# Shaping a nanobody against the helical face of a ferredoxin

A glutamate sits in the middle of a helical surface on a ferredoxin from Planctomycetia, with glutamines to one side and an isoleucine and a cysteine to the other. This surface is the target, and the binder is a nanobody. Every structure and effect on binding described here is a prediction model's estimate, presumably sensible but not measured.

Target sequence: MSTATASMQECIQNCQECQTICADMLTSHCLVEGGDHVEQTHVKRMLDCIAACGACIDFMSRNSENHSLYCRACAEICKACAESCEKVGGMEKCVECCRTCEQSCSSMAA

Starting nanobody: EVQLVESGGGVVQPGGSLRLSCAASGFDIKDYRMSWVRQAPGKGPEWVSWIGFIDSYTFYADSVKGRFTISRDNSKNTLYLQMNSLRPEDTALYYCARDTFAGGRKYLDYSSQGTLVTVSS

Here is the predicted structure of the unmutated complex.
């Protein structure tokens, strides 16, 4: 069992799901839909979220002294990604997982 | 209108099996975390199992791990709970629910009415 707390373990799971979902939806759903789904800003926000969640998982999984700092950044990145998914529409799963990740990362950053 | 309708409850002997179903309408089950919750007589609600945004992320209470399996069929918009090796302590009202995350906490925003599962000799 890792040294992570119960709330940290939940945040890790949220980041894992969010990273996977955003990567899958970007490379399949968004490419198929085209238009606003492949608009440059939206794609960059999705990619930022994928990368941020991955880094957050890494820091939290080994209880890095810097995990709170990185979780703060990740929360803002997930917030921007969720907003982009809402604006584009048809991305309810991404909205839900990004909002979940935003809130749990915010809790870890406090 | 969001609705969750469960079925499959009943009376079964110890060691038996039941499969609960929960048909969803008004939303796509694939986009949400979903839960099975039970309430035994005289006790508070217990989270039995839940499935994440990704179907391979499944979780179980220690009391049911290895015996119960949560799954969903997104084409039928239906959530399932396969209950094997049932014990008298599994007797409870079982209901399915849609999970949401707000204010930094997980909670249930919609739930079904519930179906009674009775395990007795």
């Amino acid at each position: 069992m890792s040294t992570a707390t119960a709330s940290m373990q939940e945040c890790i799971q949220n980041c894992q799901e969010c990273q996977t979902i955003c990567a899958d939806m970007l490379t399949s759903h968004c490419l198929v839909e085209g238009g606003d789904h492949v608009e440059q800003t939206h794609v960059k926000r999705m990619l930022d979220c994928i990368a941020a969640c991955g880094a957050c998982i890494d820091f939290m999984s080994r209880n890095s002294e810097n995990h709170s700092l990185y979780c703060r950044a990740c929360a803002e990145i997930c917030k921007a990604c969720a907003e982009s998914c809402e604006k584009v529409g048809g991305m309810e799963k991404c909205v839900e997982c990004c909002r979940t990740c935003e809130q749990s990362c915010s809790s870890m950053a406090a | 209108e969001v609705q969750l309708v469960e079925s499959g409850g009943g009376v079964v002997q110890p060691g038996g099996s039941l499969r609960l179903s929960c048909a969803a309408s008004g939303f796509d089950i694939k986009d949400y975390r979903m839960s099975w919750v039970r309430q035994a007589p005289g006790k508070g609600p217990e989270w039995v199992s839940w499935i994440g945004f990704i179907d391979s992320y499944t979780f179980y209470a220690d009391s049911v791990k290895g015996r119960f399996t949560i799954s969903r069929d997104n084409s039928k918009n239906t959530l399932y709970l396969q209950m094997n090796s049932l014990r008298p302590e599994d007797t409870a009202l079982y209901y399915c629910a849609r999970d949401t995350f707000a204010g930094g906490r997980k909670y249930l925003d919609y739930s079904s009415q519930g179906t009674l599962v009775t395990v007795s000799s």

Numbering runs sequentially along each chain, without an antibody scheme. The central glutamate is target E17, which begins in a salt bridge with binder R33 and in backbone hydrogen bonds with binder F53 and I54. Each mutant is compared with its parent, the best design so far. All substitutions are in the binder, in or beside its three binding loops, CDR1 to CDR3.

## 1. Y57->I

Y57, in CDR2, rests against target Q13, Q16 and E17. Replacing it with isoleucine is predicted to weaken binding, so tyrosine stays. The mutant has no reliable pose. In this parent, the broad ring may help steady the loop against the helix.

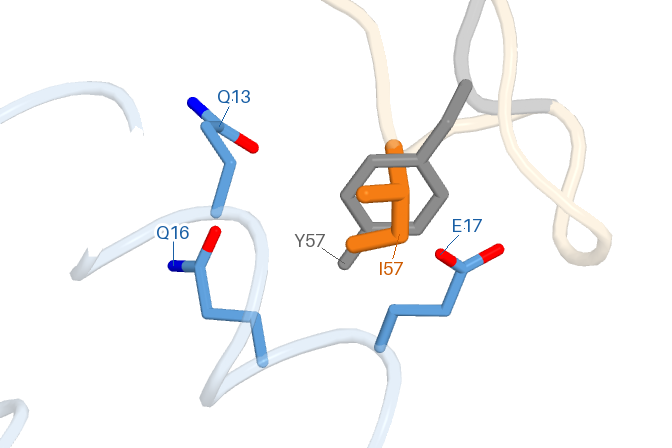
Y57->I beside target Q13, Q16 and E17, with the old side chain gray, the new one orange and target residues blue. Dashes in these pictures mark polar contacts in a single prediction; a bond that most other predictions lack is treated as absent in the text.

## 2. F53->L

F53, in CDR2, spans two target helices, touching E17 and I21 on one and E96, C97 and T100 on the other. Leucine brings a large predicted loss, and the binder cannot be placed with confidence. Leucine is also hydrophobic, but probably lacks the reach and flat face needed to cover this patch.

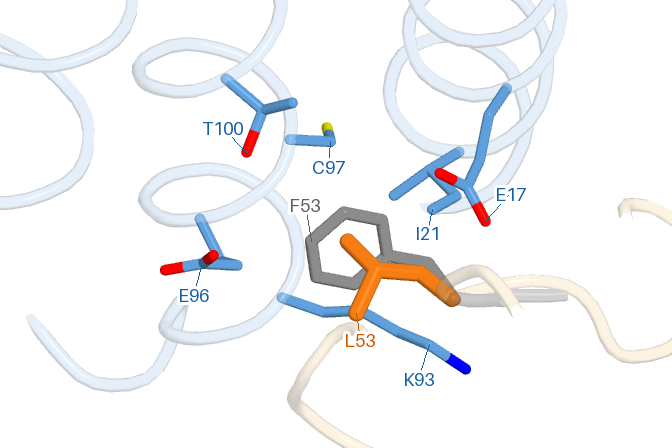
F53->L among target E17, I21, K93, E96, C97 and T100.

## 3. D31->Y, Y32->K and F59->L

In CDR1, D31 touches target E92 and K93, while Y32 hydrogen-bonds to E92 and contacts E96. F59, at the end of CDR2, lies against target Q13. With all three replaced, predicted binding is much weaker and the pose uncertain. Losing an acid near a lysine could hurt, as could losing two existing ring contacts, but these effects cannot be separated.

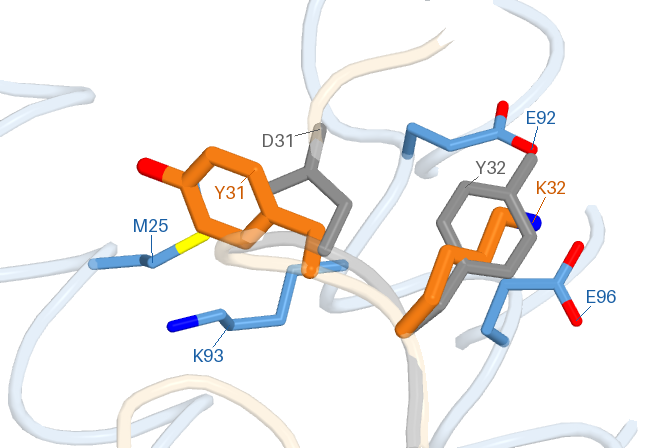
D31->Y and Y32->K, laid onto the parent's pose, near target M25, E92, K93 and E96.

## 4. D31->E

This substitution keeps the charge of D31 and adds one methylene beside target E92 and K93. The predicted loss is large, and no dependable pose emerges. Charge alone seems insufficient here: a longer acid might approach target E92 too closely or disturb the loop.

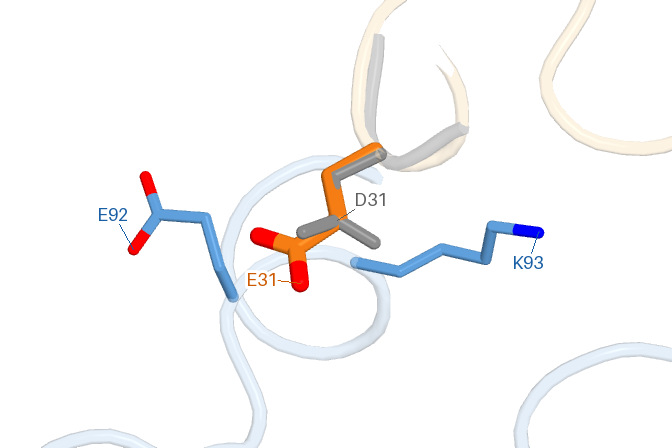
D31->E, laid onto the parent's pose, beside target E92 and K93.

## 5. K106->R

K106, in CDR3, has no lasting contact with the target. Arginine is predicted to strengthen binding, and this mutant becomes the parent. R106 forms a salt bridge with target E10, probably because its guanidinium group reaches farther and offers more hydrogen-bond donors than the amine of lysine.

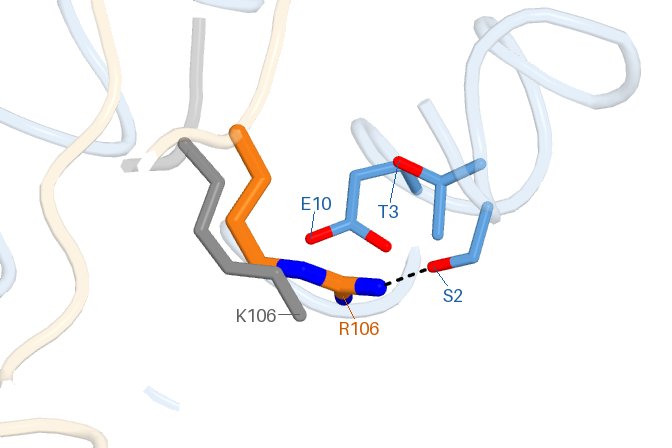
K106->R with target S2, T3 and E10.

## 6. T100->V

Binder T100, in CDR3, makes no steady contact, and valine swaps its hydroxyl for a methyl. Predicted binding is essentially unchanged, so the parent stands.

V100 grazes target E96 and the pose shifts. Binder D31 gains a salt bridge to target K93, and binder W50 a hydrogen bond to target E10. Meanwhile binder K30 loses its backbone hydrogen bond to K93, and CDR1 gives up some packing. The gains and losses may cancel.

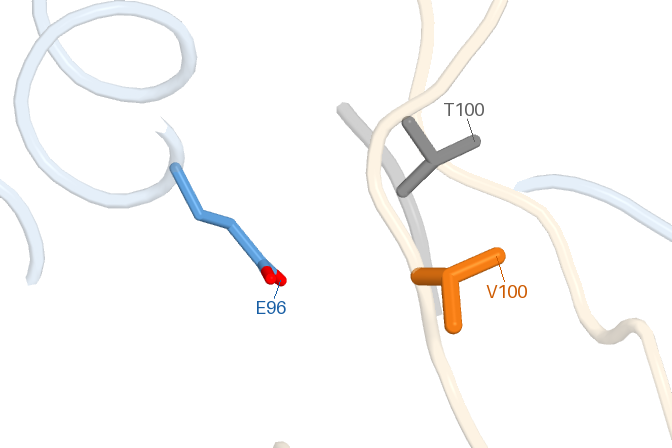
Binder T100->V beside target E96.

## 7. Y57->I

The substitution from mutant 1 now meets a parent carrying R106, in which Y57 touches target Q13 and E17. The result is a predicted gain, and I57 is carried forward.

Isoleucine contacts target Q13, Q16 and E17. The pose shifts with the same exchange of contacts as in mutant 6, so that exchange alone is unlikely to explain the gain. The compact side chain may suit this arrangement once R106 is present. A substitution's effect can reverse with its background.

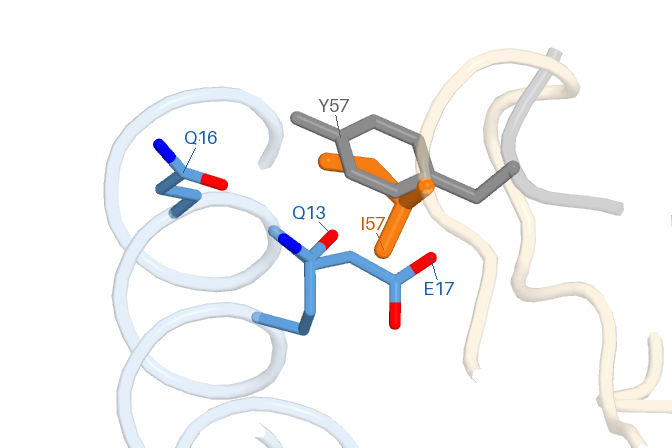
Y57->I against target Q13, Q16 and E17.

## 8. R33->Y, R105->Y and R106->Y

R33, in CDR1, pairs with target E17 and hydrogen-bonds to N14. In CDR3, R105 brushes target Q103, and R106 now only skims target T100 and Q103. Three tyrosines are predicted to weaken binding greatly, leaving no trustworthy pose. Removing three positive charges opposite an acidic surface is a plausible cause, though no single position can be blamed.

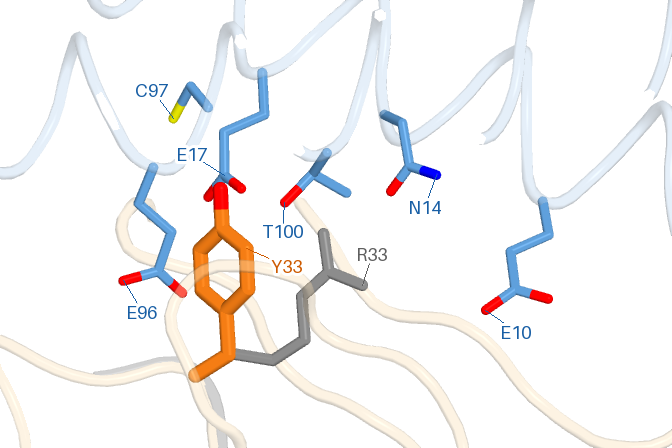
R33->Y, laid onto the parent's pose, with target residues including E10, N14 and E17.

## 9. K30->N, W50->H and I57->N

K30, in CDR1, lightly touches target K93. W50, at the start of CDR2, hydrogen-bonds to target E10 and lies against E10 and Q13, while I57 covers Q13, Q16 and E17. Predicted binding is far weaker for this mutant, and its placement is unresolved. Histidine and asparagine may offer too little nonpolar surface along the helix.

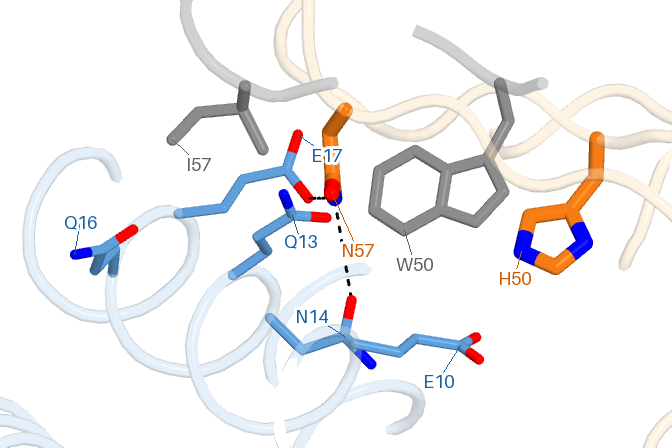
I57->N and W50->H along target E10, Q13, N14, Q16 and E17.

## 10. I29->L, T100->V and Y107->I

Neither I29 in CDR1 nor Y107 in CDR3 holds a target contact, and binder T100 just reaches target E96. Together the substitutions give a predicted gain, and all three enter the parent.

Their own contacts stay the same. Elsewhere, binder F101 gains a backbone hydrogen bond to target E96, while binder G104 loses one to target Q103. The contacts do not clearly explain the gain, which may come from loop shape. T100->V was neutral alone, but in a different parent.

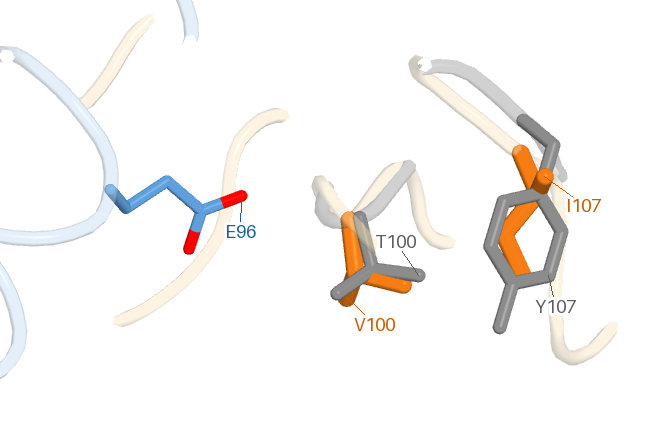
Binder T100->V and Y107->I with target E96.

## 11. R33->H, W50->H and F53->H

R33 bonds to target N14 and E17, W50 to E10, and F53 nestles among target E17, K93, E96 and C97. Histidine at all three positions causes a large predicted loss, with no convincing pose. Being mostly neutral and fairly polar, it is probably a poor replacement for both the arginine's charge and the larger hydrophobic rings.

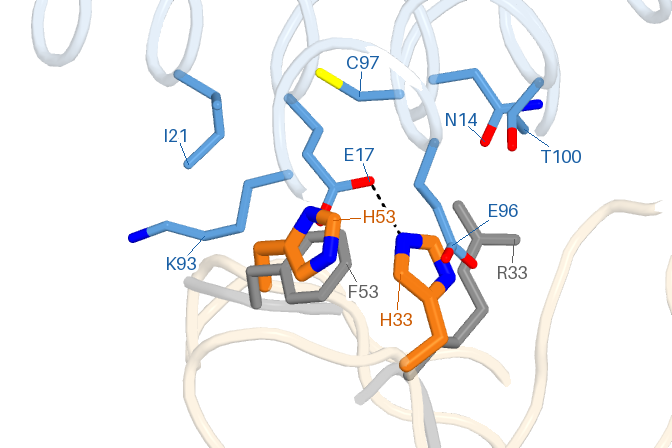
F53->H and R33->H with target residues including N14, E17, I21 and C97.

## 12. D28->T, L29->I and I54->T

D28 and L29, in CDR1, lack steady target contacts. I54, in CDR2, presses against target T20 and I21 and has a backbone hydrogen bond to E17. This combination is predicted to weaken binding. T54 only grazes T20 and I21, and the hydrogen bond is gone. That suggests a need for hydrophobic bulk, although the CDR1 changes may contribute.

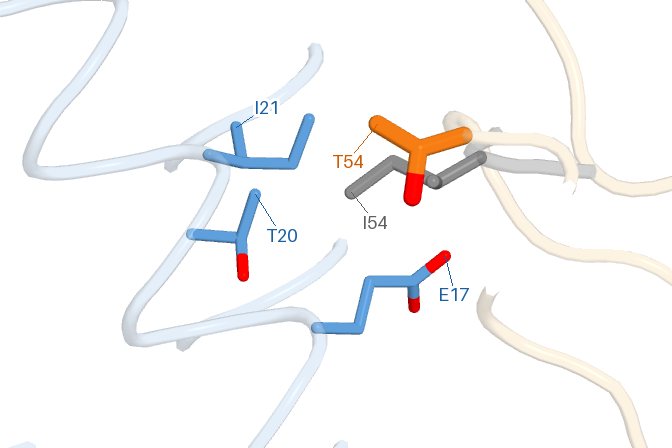
I54->T beside target E17, T20 and I21.

## 13. D28->T, K30->E and D55->S

D28 and the CDR2 residue D55 do not engage the target, and K30 merely brushes target K93. Predicted binding stays about level, and the parent is retained. E30 also just brushes K93, forming no salt bridge despite the opposite charge. These positions appear peripheral.

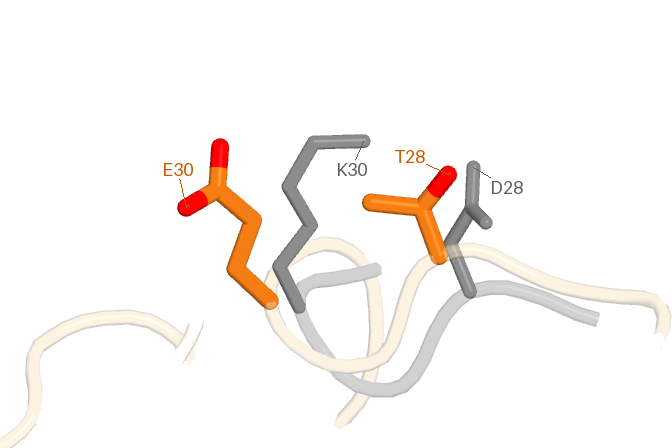
K30->E and D28->T, with no target residue close enough to draw.

## 14. R106->G

In the current parent, R106 forms a salt bridge with target E96 and both hydrogen-bonds to and leans on target T100. With glycine, predicted binding is much weaker, and the model settles on no clear pose. Deleting the side chain removes those interactions and probably loosens CDR3 as well.

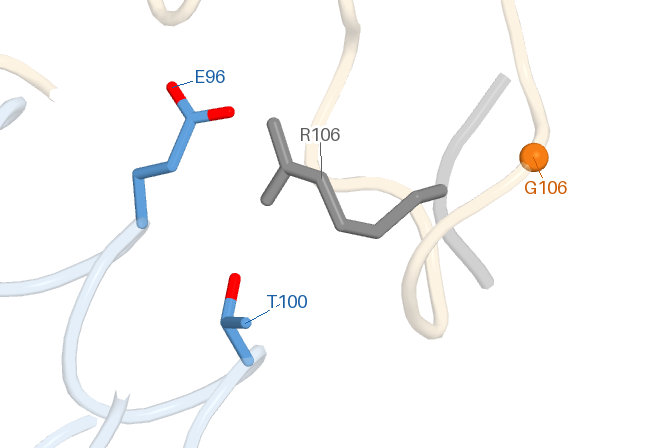
R106->G, laid onto the parent's pose, beside target E96 and T100.

## 15. G52->K, F101->S and G104->Y

G52, in CDR2, skims target E17. In CDR3, F101 covers target E96, R99, T100 and Q103, and G104 lightly meets Q103. A large predicted loss follows, without a reliable pose. Serine cannot cover what the ring did, and bulky replacements for the glycines may crowd the loops.

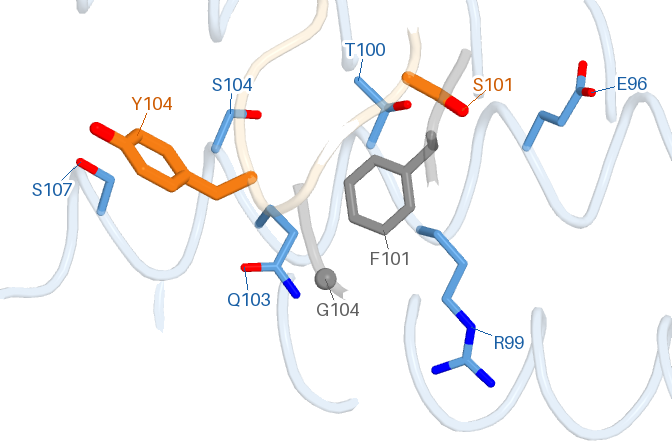
F101->S and G104->Y with target residues including E96, R99, T100 and Q103.

## 16. G52->H

Here only G52 changes, at its glancing contact with target E17. Histidine is predicted to weaken binding sharply, and the binder's position becomes uncertain. There is probably little room for a side chain where the CDR2 backbone approaches E17, which would also fit the result with lysine in mutant 15.

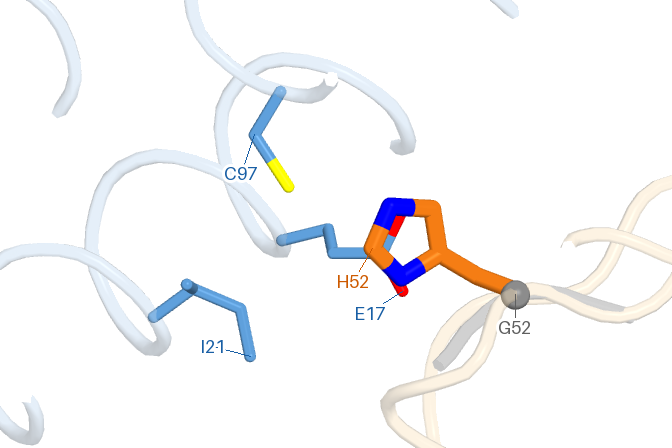
G52->H, laid onto the parent's pose, near target E17, I21 and C97.

## 17. I54->V, I57->K and D99->R

I54 contacts target T20 and I21, I57 lies along Q13, Q16 and E17, and binder D99 in CDR3 just reaches target E96. Predicted binding is far weaker, with no secure pose to inspect. Reduced hydrophobic packing or a disturbed CDR3 could be responsible. Adding positive charge near target acids is evidently no guarantee of a predicted gain.

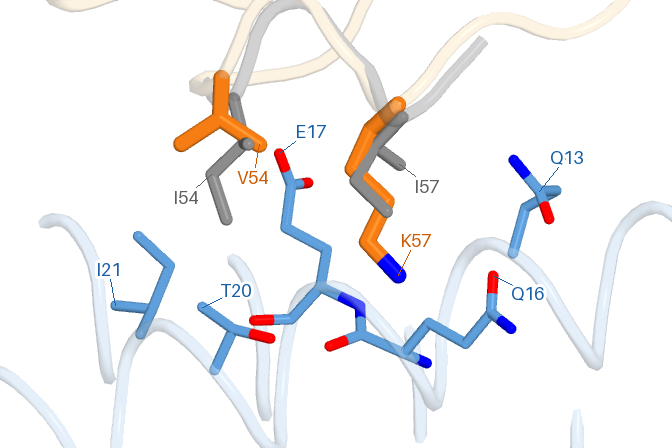
I57->K and I54->V, laid onto the parent's pose, along target Q13, Q16, E17, T20 and I21.

## 18. L29->I, K30->D and F101->Y

L29 makes no steady contact, and K30 grazes target K93. F101 sits on target E96, R99, T100 and Q103, with a backbone hydrogen bond to E96. The mutant shows a large predicted loss.

D30 gains a salt bridge and a backbone hydrogen bond to target K93, but binder D31 loses its own bridge to that lysine. Y101 hydrogen-bonds to target E10 and leaves E96 and R99, and CDR2 loses some packing. The added hydroxyl may draw the ring out of position, although its effect is not isolated.

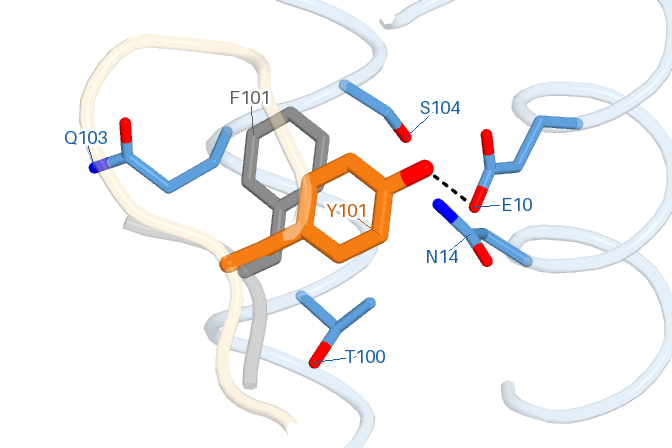
F101->Y, with the parent laid onto the mutant's pose, near target E10, N14, T100, Q103 and S104.

## What this target wants from a binder

The best design is mutant 10, carrying I29->L, Y57->I, T100->V, K106->R and Y107->I. Its predicted binding is much stronger than that of the start, and its interface is modelled with moderate confidence.

Final nanobody: EVQLVESGGGVVQPGGSLRLSCAASGFDLKDYRMSWVRQAPGKGPEWVSWIGFIDSITFYADSVKGRFTISRDNSKNTLYLQMNSLRPEDTALYYCARDVFAGGRRILDYSSQGTLVTVSS

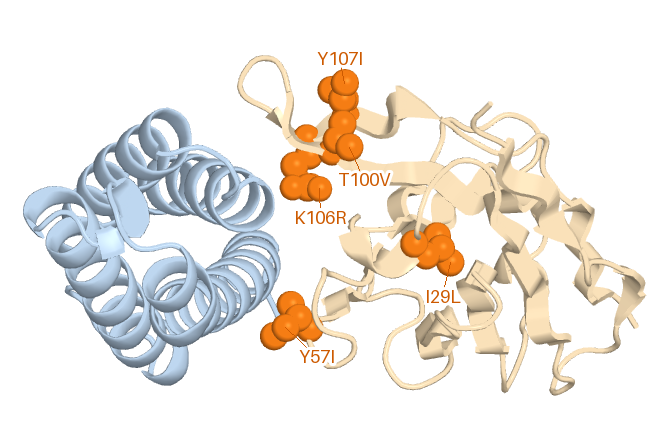
The final complex, with the target pale blue, the binder pale orange and side chains that differ from the start as orange spheres.

The predictions favor a binder that surrounds target E17, with arginine at binder position 33 and a close CDR2 backbone that keeps glycine at 52. They favor phenylalanine at 53 between the helices, isoleucine at 54 against target T20 and I21, and isoleucine at 57 once R106 is present. That arginine ends up paired with target E96, while the short acid D31 meets target K93. Binder W50 and F101 supply aromatic packing, though they, like R33 and I54, are changed only in combinations.

The predictions argue against adding bulk at 52, lengthening the acid at 31, shrinking the hydrophobic contacts or making them polar, and removing the interface arginines. They appear to reward charge only where it is well placed and leaves the surrounding packing intact.